The target is a bacterial ferredoxin: MTHVVTDNCIKCKYTDCVEVCPVDCFHEGPNFLAIDPAECIDCTLCVEVCPAHAIFEEDELPPDQGHFLAINADLASRWPVLDHILDAPPDADDWNGIANKLEYLDRGEAEHAAPADAKPHDITMKQS

The starting binder is a nanobody, numbered sequentially along its chain: EVQLVESGGGLVQAGGSLRLSCVASGITVSNKHLAWYRQPPGNERDWVATIKRTLLFYADSVKGRFTVSRDNAKNTLYLQMNSLEPEDTATYYCWDIKNKIWGQGTLVTVSS

Predicted starting complex, target first:
Amino acid sequence: MTHVVTDNCIKCKYTDCVEVCPVDCFHEGPNFLAIDPAECIDCTLCVEVCPAHAIFEEDELPPDQGHFLAINADLASRWPVLDHILDAPPDADDWNGIANKLEYLDRGEAEHAAPADAKPHDITMKQS
Amino acid sequence: EVQLVESGGGLVQAGGSLRLSCVASGITVSNKHLAWYRQPPGNERDWVATIKRTLLFYADSVKGRFTVSRDNAKNTLYLQMNSLEPEDTATYYCWDIKNKIWGQGTLVTVSS
């Protein structure tokens, strides 16, 4: 079993969940985080820390969020691991609680400043 | 190449203690995300503990009894296991989360 990042994370991307993941299974997109179901150990630590309340156990997915299981698996296979917390986008709080944000999901690569303990793929992600 | 070599396993009575070591080569252990897993006989590998820089995480079954730490000078990850129980019997592996490298394991047997 795994956990799933759902709709409310879109355009919020608070990243608090990344700090508490003991296996670094979160993968970073431009405005969303995805959990790799093969890496997740089902520890539930991320659920309570998400400010957007966007993360659910697979068996506890809301009925209208079931499609995010496949979305997480797909995006995690393509996106780099994020292993440290980042500042949320400036407008994250404006988007928190807005329903039906799938059309805004950016499936490209993330752009951000290099972190203090950069990994090789983090240092190649720059704002153009 | 990255290698992880576990040692320190053995036979111990219930209530006893052991310290496991995981010596790394090809990486430095400082500031890395490293974990301990265990595989009980006939079962799958279970997560035990993680060290992420200074953050420490433990499975509920070992909290308060096990402590993970590292010694950067010896390039070694440790697992101190206290108040051992028969259900702690397993082969213990260290795991490099980023490079996805397992050690060969060290067997811990806890007798009742």

All structures and binding outcomes here are computed predictions, not measurements.

With glutamine in place of the binder's Leu55, how does predicted binding compare with the starting design's? It is worse. Leu55, in the CDR2 loop, rests against the target's Glu19, which glutamine only grazes. The polar amide probably covers that side chain less well. The starting design remains the incumbent, the best so far.

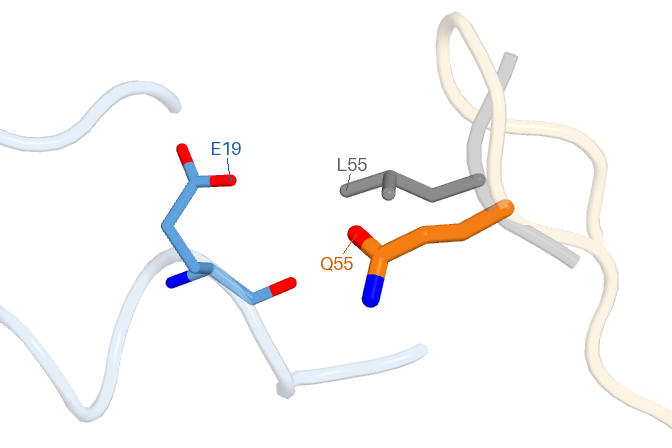
Glutamine replaces Leu55 near Glu19, with the old side chain gray, the new one orange and target residues blue. These views use one predicted model apiece and draw its polar contacts as dashes; a bond that most other predictions lack is treated as absent in the text.

Could leucine in place of Asn99 weaken the interaction? Unlikely; it is predicted to strengthen it. Neither residue at this CDR3 position makes steady contact with the target, so contacts do not explain the gain. This mutant becomes the incumbent.

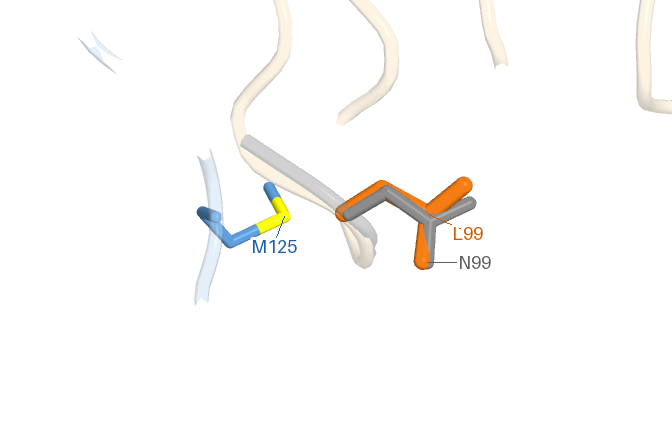
Leucine replaces Asn99 near the target's Met125, with the old binder overlaid on the new pose.

Would phenylalanine in place of His33, methionine in place of Ile97 and arginine in place of Lys100 be expected to raise or lower binding? Lower it sharply, most likely, and the complex becomes uncertain. In the incumbent, His33 of CDR1 hydrogen-bonds to the target's Asp24, Ile97 lies against target Val23 and Asp24, and Lys100 forms a salt bridge with target Glu39. Phenylalanine cannot make histidine's bond, but any of the swaps could be responsible.

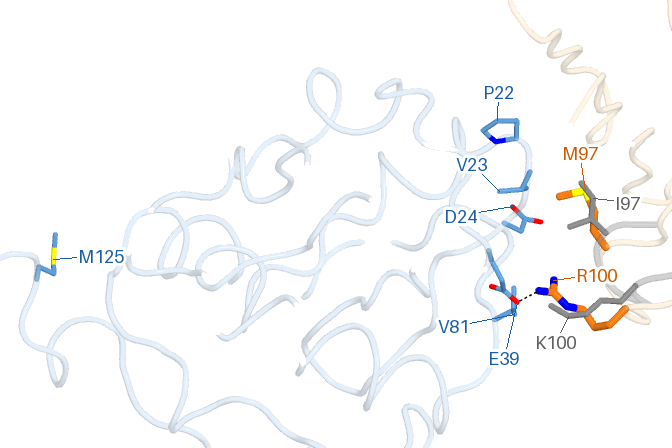
Methionine replaces Ile97 and arginine replaces Lys100, near target Val23, Asp24 and Glu39.

Does methionine in place of Lys52 weaken or strengthen predicted binding? It weakens it greatly, leaving no reliable pose. This CDR2 lysine hydrogen-bonds to the target backbone at Val18, Glu19 and Cys21, and forms a salt bridge with Asp24. Methionine has similar reach but no charged tip to offer those oxygens, which suggests that length alone is not enough.

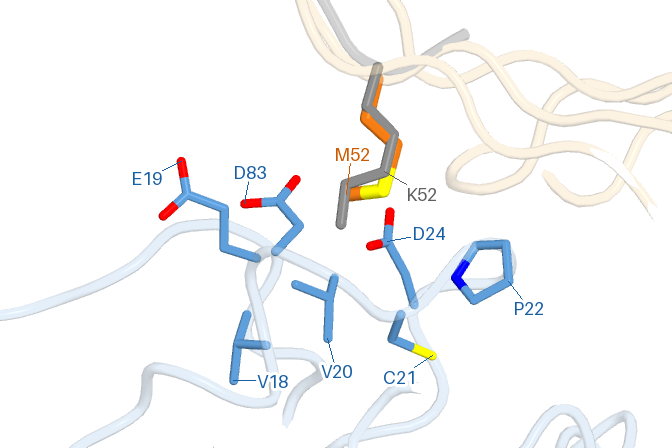
Methionine replaces Lys52, overlaid on the earlier pose near target Val18, Glu19, Cys21 and Asp24.

With isoleucine in place of Thr50, how does the mutant compare with the incumbent? It is predicted to bind far worse and has no dependable placement. Thr50, in CDR2, touches the target's Pro22 and hydrogen-bonds to its backbone. Isoleucine keeps the branched shape but trades the hydroxyl for extra carbon, probably losing the bond and crowding the site.

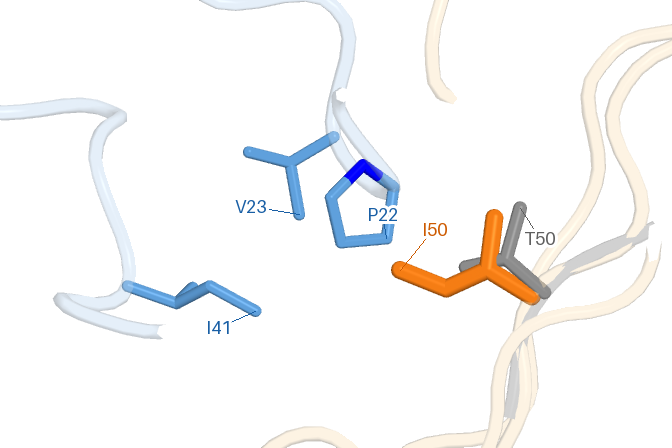
Isoleucine replaces Thr50, overlaid on the earlier pose near target Pro22, Val23 and Ile41.

Could alanine in place of His33, arginine in place of Lys52 and isoleucine in place of Phe57 weaken the interaction? Yes, severely, according to the prediction, which finds no convincing complex. Alanine cannot bond to the target's Asp24 as histidine does, and isoleucine lacks the ring that Phe57 of CDR2 spreads over target Val20, Pro22 and Leu45. Arginine keeps the charge, though its broader tip may fit poorly. These effects cannot be separated.

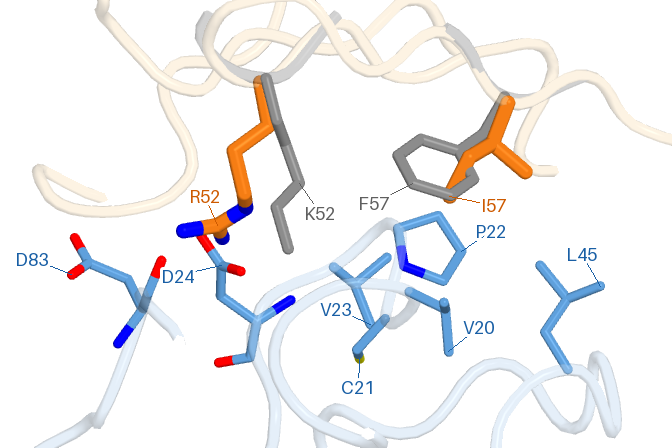
Arginine replaces Lys52 and isoleucine replaces Phe57, overlaid on the earlier pose near target Val20, Pro22, Asp24 and Leu45.

Would aspartate in place of Lys52, glycine in place of Leu55 and phenylalanine in place of Leu99 be expected to raise or lower binding? Lower it greatly, with the pose left in doubt. Aspartate would bring negative charge toward the target's Asp24 and backbone oxygens, while glycine removes the side chain touching target Glu19. Leu99 has no steady contact to lose. Charge reversal is a plausible cause, though not isolated here.

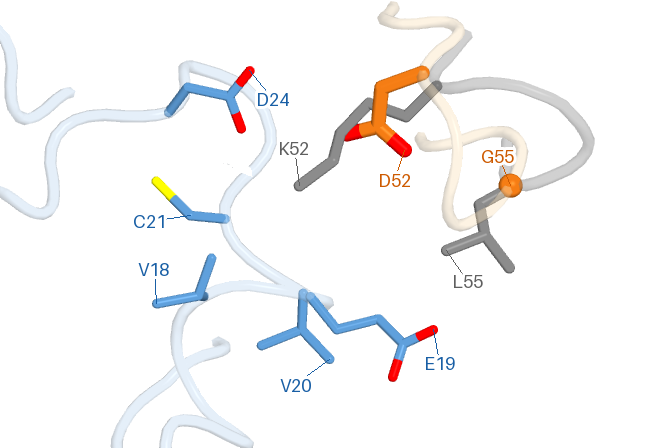
Aspartate replaces Lys52 and glycine replaces Leu55, overlaid on the earlier pose near target Glu19 and Asp24.

Does valine in place of Lys52 weaken or strengthen modelled binding? It weakens it drastically, and no trustworthy pose emerges. Short and nonpolar, valine can supply neither the backbone hydrogen bonds nor the salt bridge to the target's Asp24. As with methionine, the missing amine is the likely problem.

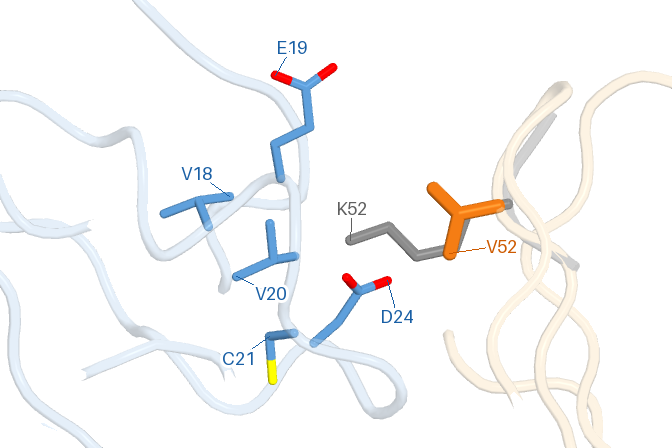
Valine replaces Lys52, overlaid on the earlier pose near target Val18, Glu19, Cys21 and Asp24.

With proline in place of Ile97, how does predicted binding compare with the incumbent's? It is far worse, and the binder's position is uncertain. Ile97 leans on the target's Val23 and Asp24. Proline restricts the backbone and removes its amide hydrogen, so it may distort CDR3 as well as disturb that contact.

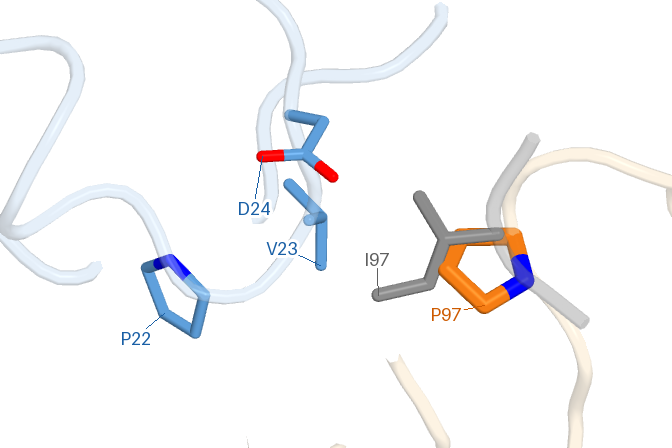
Proline replaces Ile97 near target Pro22, Val23 and Asp24.

Could serine in place of Thr50, leucine in place of Phe57 and leucine in place of Ile101 weaken the interaction? Yes, the predicted loss is large. Serine preserves threonine's contacts with the target's Pro22, and position 101 makes no steady contact either way. Leu57, however, reaches Pro22 without touching Val20 or Leu45. The binder's His33 shifts from target Asp83 toward Pro22 and Val23, and Lys52 loses its backbone bonds to Glu19 and Cys21. Losing the ring may unsettle the interface, but no mutant tests that alone.

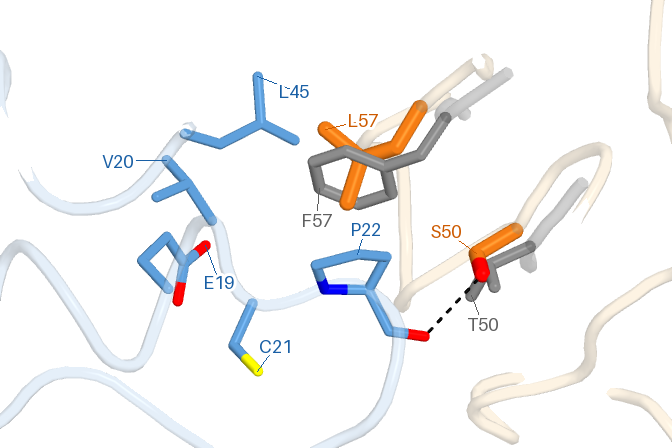
Leucine replaces Phe57 and serine replaces Thr50, near target Val20, Pro22 and Leu45.

Would glycine in place of Thr50 be expected to raise or lower binding? Lower it, most likely. Position 50 loses its hold on the target's Pro22, and the binder's His33 takes up that contact and backbone bond while leaving Asp83. Lys52 trades its bond to the target backbone at Cys21 for one at Asp83. An empty space seems easier to accommodate than isoleucine's bulk, though the compensation is incomplete.

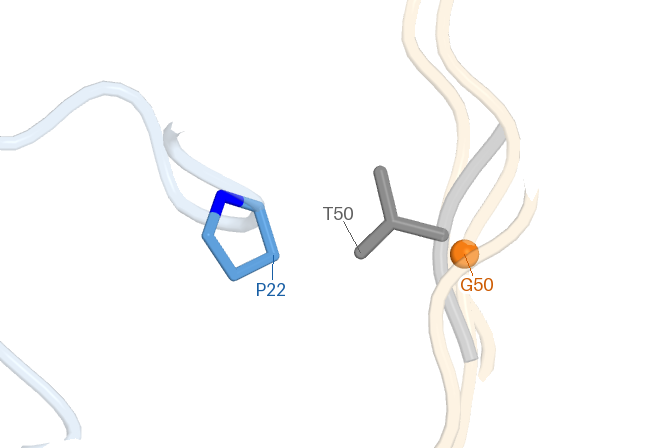
Glycine replaces Thr50 near target Pro22.

Does asparagine in place of Thr50 weaken or strengthen predicted binding? It weakens it greatly, and the docking becomes unreliable. Asparagine can donate hydrogen bonds, but its amide is larger and differently placed than threonine's hydroxyl. The space beside the target's Pro22 apparently demands the right shape as well as polarity.

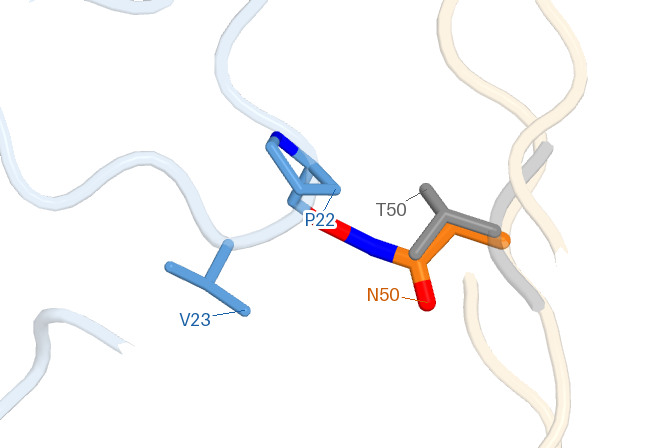
Asparagine replaces Thr50 near target Pro22 and Val23.

With tryptophan in place of Thr50, tyrosine in place of Phe57 and alanine in place of Leu99, how does the mutant compare? Its predicted binding is far worse, with no well-defined complex. Tryptophan probably overfills the space by the target's Pro22, consistent with the isoleucine and asparagine results. Tyrosine also brings a hydroxyl to a nonpolar patch, and alanine removes the helpful leucine, so the blame may be shared.

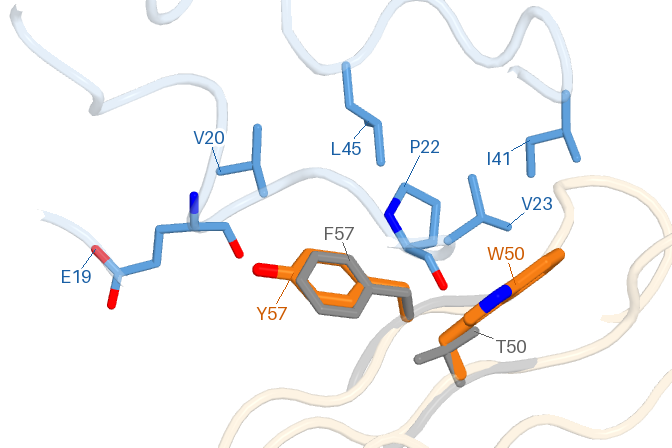
Tyrosine replaces Phe57 and tryptophan replaces Thr50, overlaid on the earlier pose near target Val20, Pro22 and Leu45.

Could arginine in place of Lys32, threonine in place of Ile97 and threonine in place of Lys98 weaken the interaction? Unlikely; they are predicted to strengthen it. Thr97 keeps isoleucine's contacts with the target's Val23 and Asp24 and adds a hydrogen bond to Asp24. Where Lys98 had no steady partner, Thr98 touches target Val81 and bonds to Asp83. Position 32, in CDR1, makes no lasting contact before or after.

Elsewhere, the binder's Trp47 gains contact with target Val23, Arg53 pairs with Glu19, and Lys100 bonds to the backbone of Asp24. Small hydroxyl side chains seem to suit this acidic surface, though no single swap can take the credit. All three pass into the new incumbent.

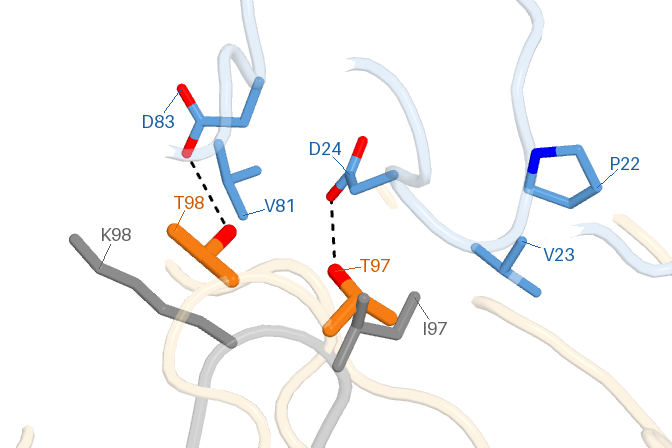
Threonines replace Ile97 and Lys98 near target Val23, Asp24, Val81 and Asp83.

Would aspartate in place of His33, serine in place of Thr54 and isoleucine in place of Thr97 be expected to raise or lower binding? Lower it steeply, with no credible pose. His33 and Thr97 both hydrogen-bond to the target's Asp24, which aspartate would tend to repel and isoleucine cannot bond to. Thr54 has no steady contact. Since earlier designs tolerate Ile97, the added negative charge is the stronger suspect.

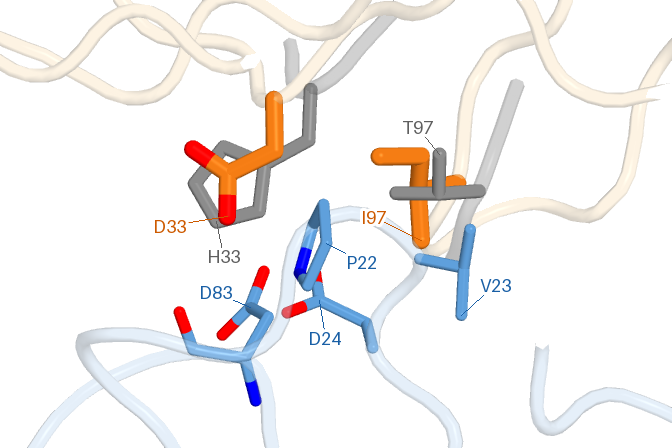
Isoleucine replaces Thr97 and aspartate replaces His33, near target Val23, Asp24 and Asp83.

Do lysine in place of Arg53, phenylalanine in place of Thr98 and asparagine in place of Lys100 weaken or strengthen predicted binding? They weaken it greatly. Lys53 loses arginine's salt bridge to the target's Glu19 and its bond to the Asp83 backbone. Phe98 touches Asp83 without bonding to it and leaves Val81. Asn100 gives up the salt bridge to target Glu39 and the backbone bonds at Val23 and Asp24. Each loss could contribute.

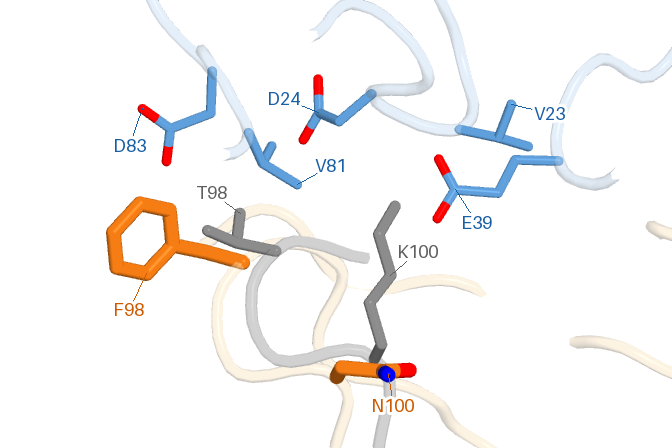
Phenylalanine replaces Thr98 and asparagine replaces Lys100, near target Asp24, Glu39, Val81 and Asp83.

With histidine in place of Lys52, isoleucine in place of Thr97 and valine in place of Thr98, how does predicted binding compare with the incumbent's? It is far worse, and the arrangement is unresolved. Histidine is shorter than lysine and mostly uncharged, so it probably cannot reproduce lysine's bonds. The other swaps remove the hydroxyls that engage the target's Asp24 and Asp83, leaving several possible causes.

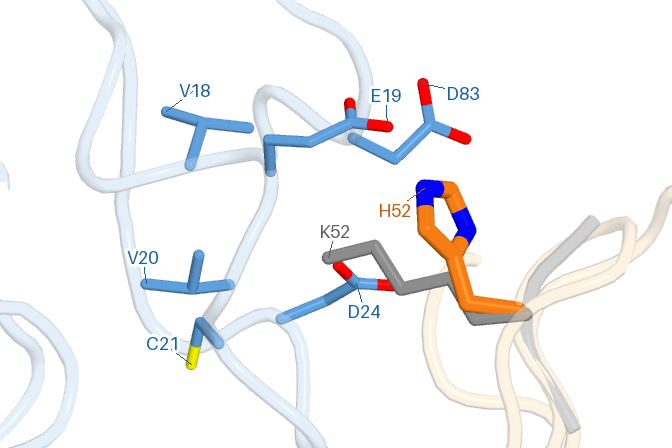
Histidine replaces Lys52, overlaid on the earlier pose near target Val18, Glu19, Cys21 and Asp24.

Could valine in place of Trp95 weaken the interaction? Unlikely; modelled binding improves. Neither side chain, at the base of CDR3, steadily touches the target. The smaller residue might let the loop settle differently, but the contacts give no explanation. The swap is kept.

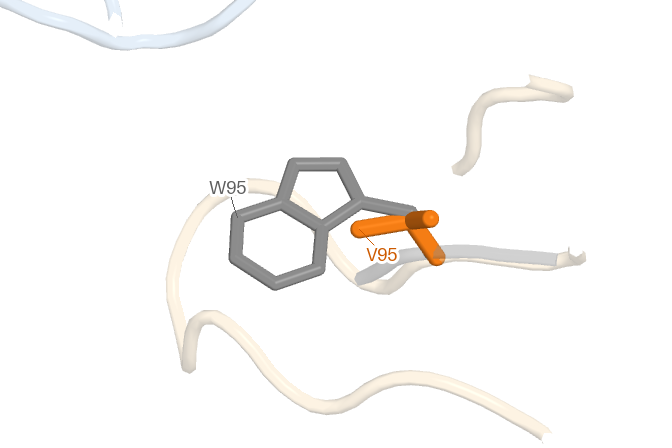
Valine replaces Trp95, with the old binder overlaid on the new pose and no target residue close enough to draw.

This mutant is the best overall, carrying Arg32, Val95, Thr97, Thr98 and Leu99. It is predicted to bind far better than the starting design, with a confidently modelled interface.

Its sequence is: EVQLVESGGGLVQAGGSLRLSCVASGITVSNRHLAWYRQPPGNERDWVATIKRTLLFYADSVKGRFTVSRDNAKNTLYLQMNSLEPEDTATYYCVDTTLKIWGQGTLVTVSS

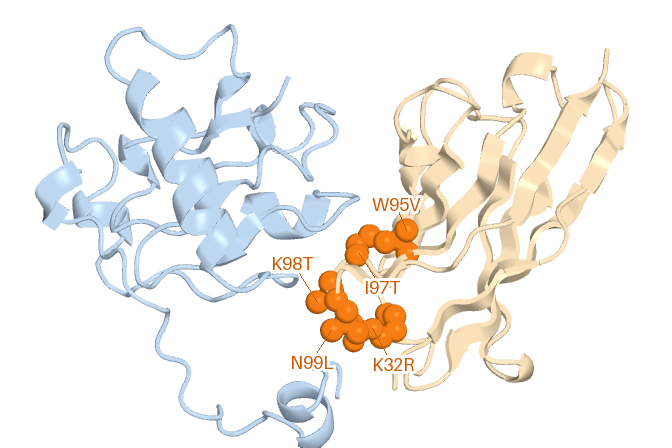
The final complex shows the target in pale blue, the binder in pale orange and side chains that differ from the start as orange spheres.

The predictions favor a binder that grips the target's stretch from Val18 to Asp24. Binder position 52 wants lysine, whose amine joins backbone oxygens to Asp24, and position 50 wants threonine's compact hydroxyl beside Pro22. Phe57 and the framework's Trp47 supply broad rings for the nonpolar surface formed by target Val20, Pro22, Val23, Ile41 and Leu45.

Around that core, the predictions favor hydrogen-bond donors and positive charge, although the evidence comes from combined swaps. The binder's His33 and Thr97 meet target Asp24, Thr98 and Arg53 meet Asp83, and Lys100 meets Glu39. Leucine is preferred to glutamine at 55, and Val95 and Leu99 help without steady contact. The changes to avoid are replacing Lys52, enlarging or removing the side chain at 50 and placing proline at 97, and probably also shrinking Phe57 or pointing an acidic residue at the target's Asp24.